Researcher: The target is centrosomal protein of 19 kDa from Stentor coeruleus: MSKDFMPRRFGLKFEPPTIILEYKIPSKNKLYLHIMPMPELEPSHDPYDWLEILRKEHKPFLDAKVIEEDQILSLIEKLQDNLIGESMEGSEEGSEDHEDWVF

The starting binder is a nanobody: EVQLVESGGGLVQTGDSLRLSCAASGSISSSYQMAWFRQAPGKQRELVARVYSRGRTRYADFAKVRFTISRDTAKQTVYLQMSSLRPEDTAVYYCAVIVGIDSYWGQGTQVTVSS

The two are predicted to dock like this:
Amino acid sequence: MSKDFMPRRFGLKFEPPTIILEYKIPSKNKLYLHIMPMPELEPSHDPYDWLEILRKEHKPFLDAKVIEEDQILSLIEKLQDNLIGESMEGSEEGSEDHEDWVF
Amino acid sequence: EVQLVESGGGLVQTGDSLRLSCAASGSISSSYQMAWFRQAPGKQRELVARVYSRGRTRYADFAKVRFTISRDTAKQTVYLQMSSLRPEDTAVYYCAVIVGIDSYWGQGTQVTVSS
Repeated sequence: MSKDFMPRRFGLKFEPPTIILEYKIPSKNKLYLHIMPMPELEPSHDPYDWLEILRKEHKPFLDAKVIEEDQILSLIEKLQDNLIGESMEGSEEGSEDHEDWVF
Repeated sequence: EVQLVESGGGLVQTGDSLRLSCAASGSISSSYQMAWFRQAPGKQRELVARVYSRGRTRYADFAKVRFTISRDTAKQTVYLQMSSLRPEDTAVYYCAVIVGIDSYWGQGTQVTVSS
């Protein structure tokens, strides 16, 4: 694995709840995605518990030296907000997925 | 079954304060979170503030300075202290309880802020 790892930005996918990290390996001059699905995320979960899970399961991508915890917590909370909004809206037809990432 | 009753809304003037309350009835057998949302006419419902089961709070940007969420766990009640109210805060404010994958909603309380 390359020593050089440069996180660039985060994306979100809402179905299933997923955090996506865009990163660069400068020696290869190429962009990569690291995809972190959270299919068991529930609106009631404490985002700190999920932060610890994500950091453990996805080393080294969310290392505290590189990415602040508040960034990750905010992303988890946005996913939880969407889950709450979906339960509010009543009937949800199965829409065709095309581009459901939000950076 | 969880039922929620919001109260404390009303007609106030710009600069006034209001305190909203929301009491949840029924047994909640597990950890739960409580939140306030609001919906202005012609707009989508939006988060105002949330308090997680262990006390962490989250606020929408518009609420961070002027609003405070708090909870009385023994009474299963959440409060929203709103200060320095503005006409753009006019909305129906909804209380929510979140348990697992379920969310329970009140019928809302109207807050109207006159200029």

Where do they meet?

Modeller: Every structure and outcome here is computed, and none is measured in an assay. The site spans target residues E42 to D49 and a helix running through L73, E77, Q80, D81, I84 and M88, so it mixes acidic side chains with a hydrophobic patch. Numbering is sequential along each chain and follows no antibody scheme.

Researcher: With the starting binder as the parent sequence, what does Y to W at position 52 do?

Modeller: Y52, in CDR2, lies against target P47, E77 and Q80 and hydrogen-bonds to Q80. The mutant ranks about the same and is not kept. Tryptophan trades the Q80 bond for one to the target's P43 backbone, while the binder shifts and loses contacts elsewhere. Gains and losses may cancel.

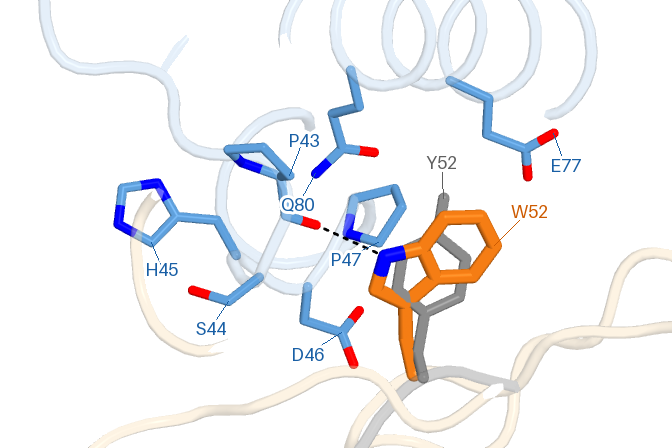
Y to W at position 52 near target P43, P47 and Q80, with the old side chain gray, the new one orange and target residues blue. Here and below, any dashes link polar atoms that lie close in one sampled model; only those that persist from model to model count as bonds in the text.

Researcher: And I to Q at position 98?

Modeller: I98, in CDR3, touches target P43, S44 and I84. This mutant is a poorer predicted binder. It has no reliable pose, but a polar amide plausibly suits that partly hydrophobic spot less well.

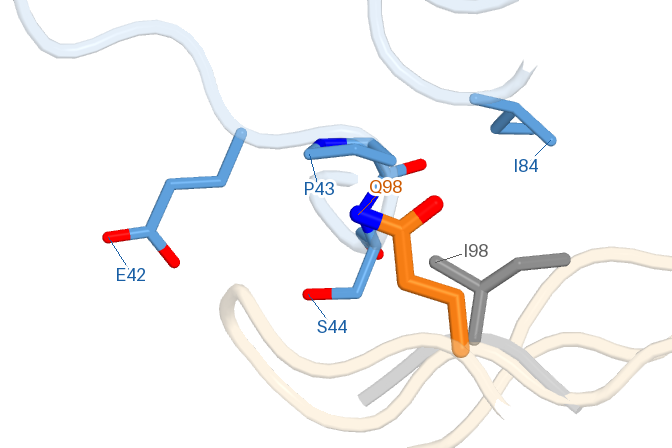
I to Q at position 98, overlaid on the parent pose beside target P43, S44 and I84.

Researcher: What about G to Q at position 100?

Modeller: The backbone of G100, in CDR3, hydrogen-bonds to target S44. The prediction is essentially level, so the parent sequence stays. The bond survives a shift in pose, probably because it needs no particular side chain.

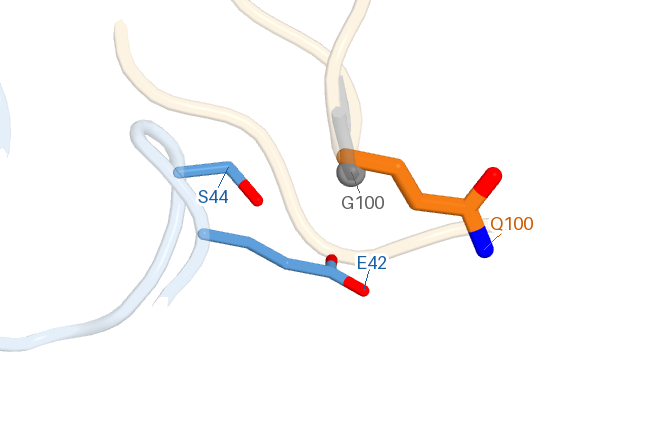
G to Q at position 100, with target E42 and S44.

Researcher: How does R to Y at position 58 fare?

Modeller: R58, in CDR2, forms salt bridges with target E77 and D81. The modelled interaction gets weaker. The mutant's placement is uncertain, but losing a positive charge beside two carboxylates is the likely cost.

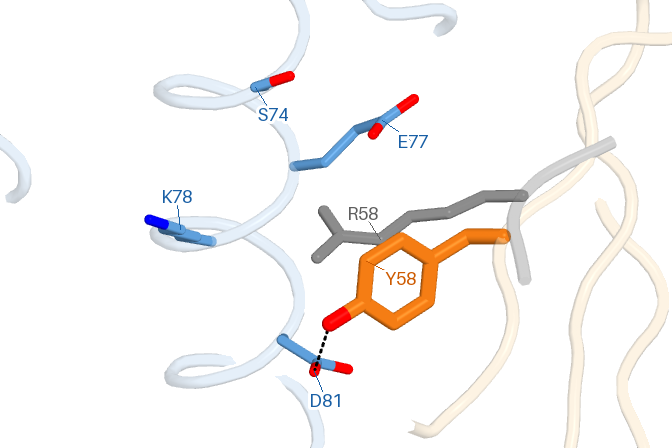
R to Y at position 58, with target E77 and D81.

Researcher: Suppose Y to L at position 52 comes with I to E at position 98.

Modeller: Y52 meets target P47, E77 and Q80, and I98 meets target P43, S44 and I84. The pair ranks worse, with no dependable structure. Leucine cannot supply tyrosine's hydrogen bond, and glutamate brings charge to nonpolar neighbours; either could be responsible.

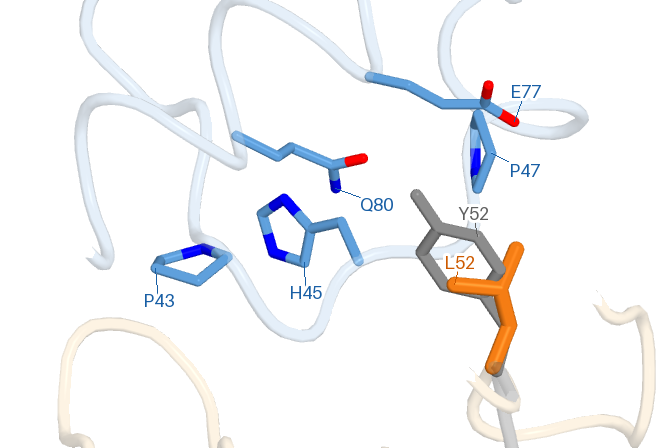
Y to L at position 52, overlaid on the parent pose near target P47, E77 and Q80.

Researcher: What of R to E at position 58 with I to V at position 98?

Modeller: R58 pairs with target E77 and D81, while I98 reaches from the target's P43 to I84. The mutant comes out behind in the prediction. Its contacts are unresolved, though glutamate probably repels those acids and the smaller valine may pack less fully.

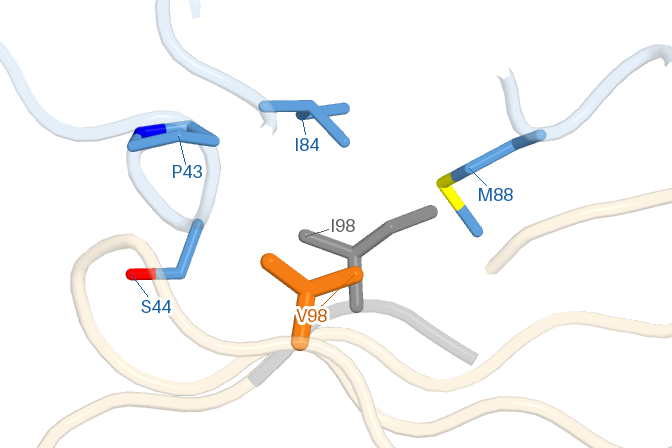
I to V at position 98, with target P43, S44, I84 and M88.

Researcher: And Q to S at position 33 plus R to H at position 54?

Modeller: Q33, in CDR1, bonds to the backbone of target S44, and R54, in CDR2, bridges to target D46 and D49. This is expected to be a weaker binder. With no trustworthy pose, I can only suggest that serine lacks the reach or mostly neutral histidine lacks the charge.

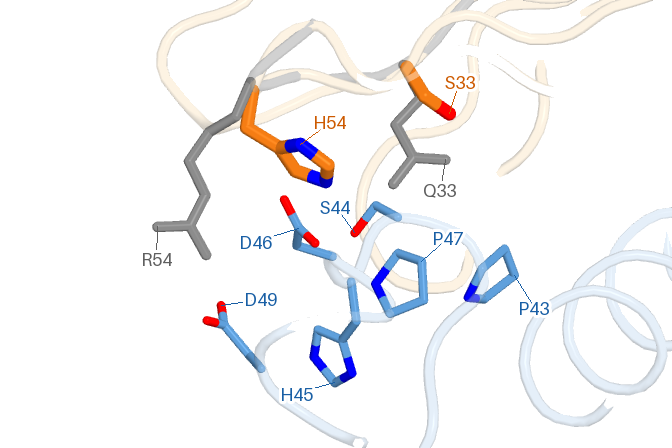
Q to S at position 33 and R to H at position 54, overlaid on the parent pose near target S44, D46 and D49.

Researcher: What happens with S to A at position 103?

Modeller: S103, in CDR3, only grazes target S87. The mutant ranks better and becomes the parent sequence. Alanine makes no lasting target contact, although binder R50 gains a hydrogen bond to the backbone of target E77. The local contacts do not explain the gain.

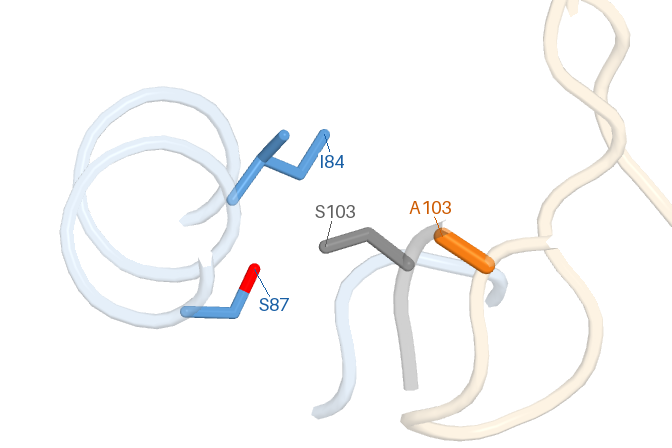
S to A at position 103, with target I84 and S87.

Researcher: On that background, what about R to V at position 54 and R to Q at position 58?

Modeller: R54 pairs with target D46 and D49, and R58 with target E77 and D81. The modelled interaction gets much weaker, and no clear pose emerges. Removing positive charge from both acidic patches is the likely cause, though the two contributions cannot be separated.

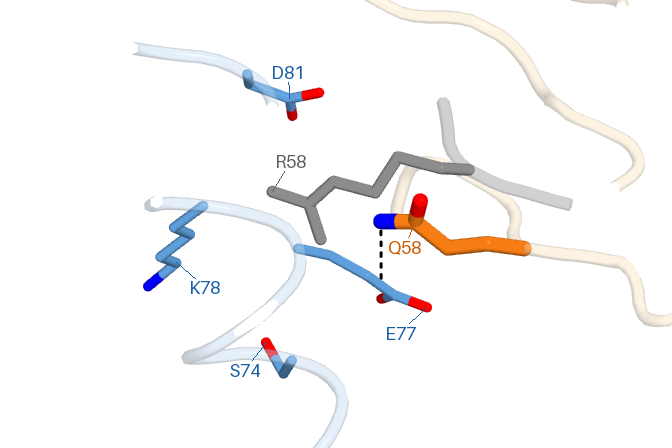
R to Q at position 58, with target E77 and D81.

Researcher: And I to P at position 98?

Modeller: I98 still rests on target P43, S44 and I84. Proline comes out far behind in the prediction. The geometry is uncertain, but its ring may both sacrifice packing and distort the CDR3 backbone.

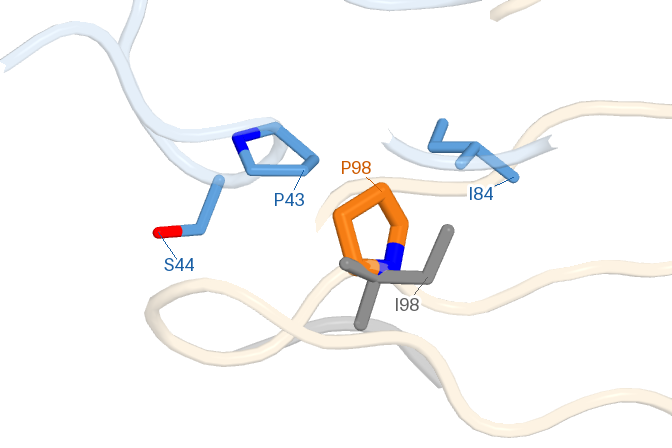
I to P at position 98, with target P43, S44 and I84.

Researcher: Take Q to P at position 33 with I to V at position 101.

Modeller: In this parent sequence, Q33 touches target S44 and bonds to the P43 backbone, while I101, in CDR3, touches target E42. The mutant is a better predicted binder, and both edits carry forward. P33 keeps the S44 contact without the hydrogen bond, and V101 meets both E42 and P43. Proline may steady CDR1, or valine may fit more snugly; neither is tested alone.

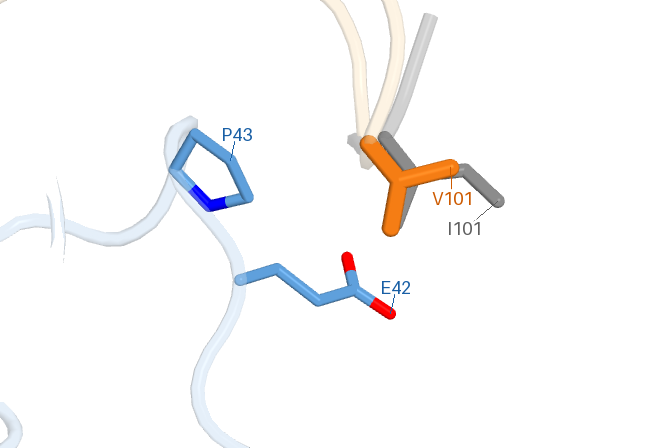
I to V at position 101, with target E42 and P43.

Researcher: How about Y to Q at position 52 and G to E at position 100?

Modeller: Y52 contacts target P47, E77 and Q80, and G100 bonds through its backbone to target S44. Together the edits rank worse. E100 preserves those bonds, but Q52 keeps only P47, and binder R50 loses its bond to target E77. Lost aromatic packing is a plausible reason, though the added negative charge may contribute.

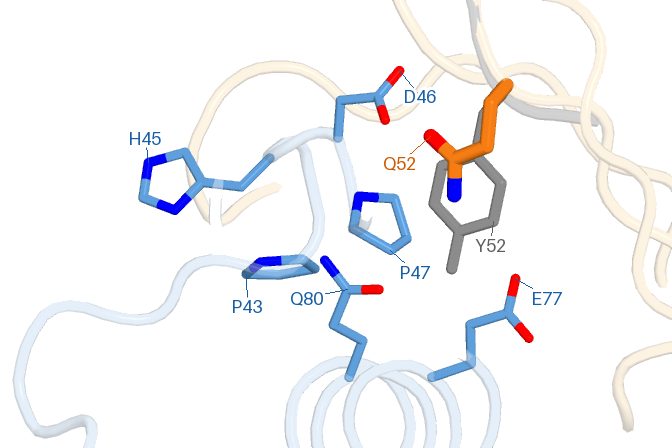
Y to Q at position 52, with target P47, E77 and Q80.

Researcher: What follows from S to H at position 53 with V to D at position 101?

Modeller: S53, in CDR2, brushes target D46, and V101 lies against target E42 and P43. This mutant comes out ahead in the prediction and is the new parent sequence. H53 remains peripheral, while D101 keeps P43 and adds a backbone hydrogen bond to target S87. Framework residues F37, R45 and L47 gain contacts with target E89, the M88 backbone and I84, respectively. Some contacts go, including binder R54's bridge to D46 and binder I98's contact with I84. Better framework seating may outweigh those losses, but neither edit can take sole credit.

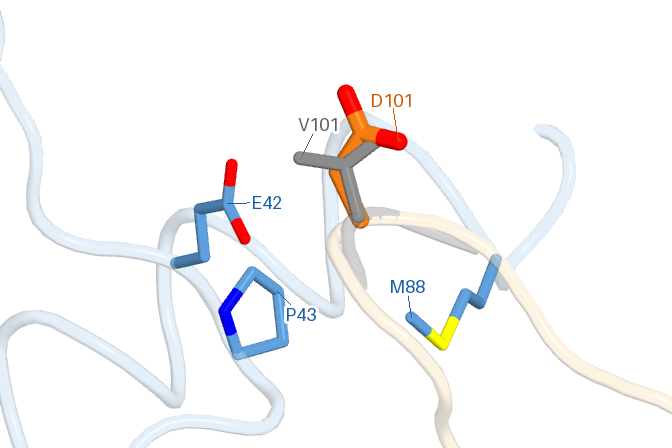
V to D at position 101, with target E42, P43 and M88.

Researcher: And R to S at position 58?

Modeller: R58 both touches and forms salt bridges with target E77 and D81. Serine is expected to give a weaker binder. It still touches E77, but both bridges vanish, as do the newly gained framework contacts. Again, the charge appears to matter.

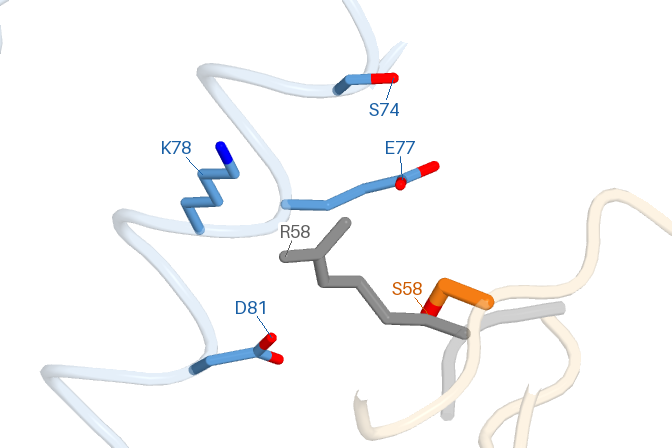
R to S at position 58, with target E77 and D81.

Researcher: What about Y to F at position 52 with H to S at position 53?

Modeller: Y52 hydrogen-bonds to target Q80 alongside its ring contacts, and H53 scarcely reaches target D46. The modelled interaction gets weaker. Phenylalanine keeps the packing but lacks the hydroxyl for Q80. S53 gains a bond to D46, yet those same framework contacts disappear. Either the missing hydroxyl or altered seating could account for it.

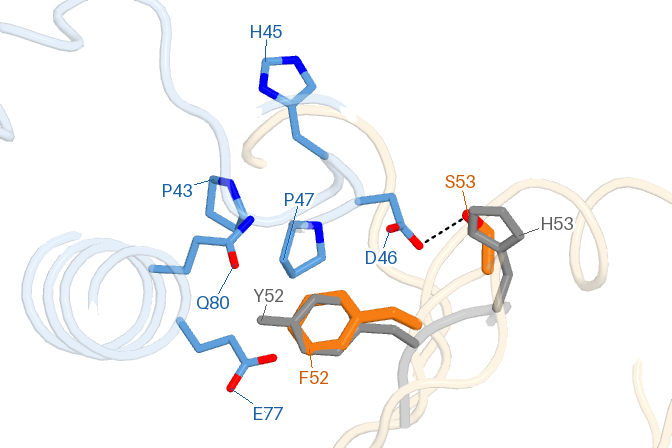
Y to F at position 52 and H to S at position 53, with target D46, P47, E77 and Q80.

Researcher: And P to E at position 33 with R to Y at position 50?

Modeller: P33 sits against target S44. R50, in CDR2, bridges to target D81, bonds to the E77 backbone and touches I84. The mutant ranks far worse and cannot be placed reliably. Both edits make the binder more negative against an acidic site, and tyrosine may also crowd the helix.

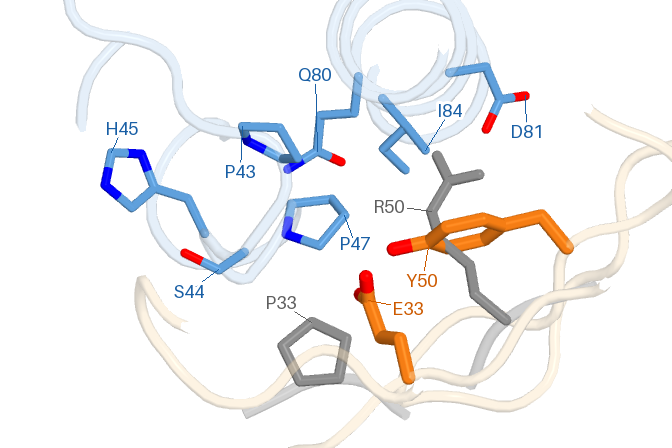
P to E at position 33 and R to Y at position 50, with target S44, D81 and I84.

Researcher: Which design ranks best overall?

Modeller: It is this one: EVQLVESGGGLVQTGDSLRLSCAASGSISSSYPMAWFRQAPGKQRELVARVYHRGRTRYADFAKVRFTISRDTAKQTVYLQMSSLRPEDTAVYYCAVIVGDDAYWGQGTQVTVSS

It carries Q to P at position 33, S to H at position 53, I to D at position 101 and S to A at position 103. It is a far better predicted binder than the start, with a confidently modelled interface.

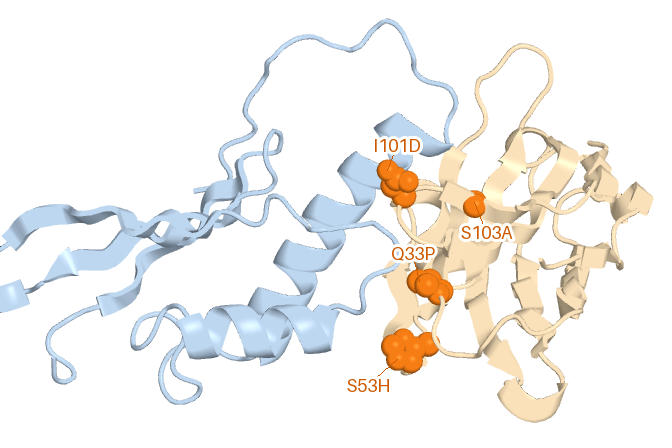
The final complex, with the target pale blue, the binder pale orange and side chains that differ from the start as orange spheres.

Researcher: What does this target want from a binder?

Modeller: The predictions favor arginines in CDR2 facing the target's acids: R50 at D81, R54 at D49, R56 at D70 and E77, and R58 at E77 and D81. The evidence is clearest for R58, since R50 and R54 change only alongside other edits and R56 is untested. They also favor an aromatic hydrogen-bond donor at binder position 52 and hydrophobic isoleucine at 98. The binder's backbone at 100 holds target S44, while framework F37, L47 and W105 cover target I84 and M88.

The predicted gains come from edits around that core, at positions 33, 53, 101 and 103. The changes to avoid are removing the CDR2 charges, dropping the ring at 52, and putting a polar residue or proline at 98. Acidic side chains look unfavorable opposite the target's E77 and D81, though binder D101 suggests one can be accommodated elsewhere.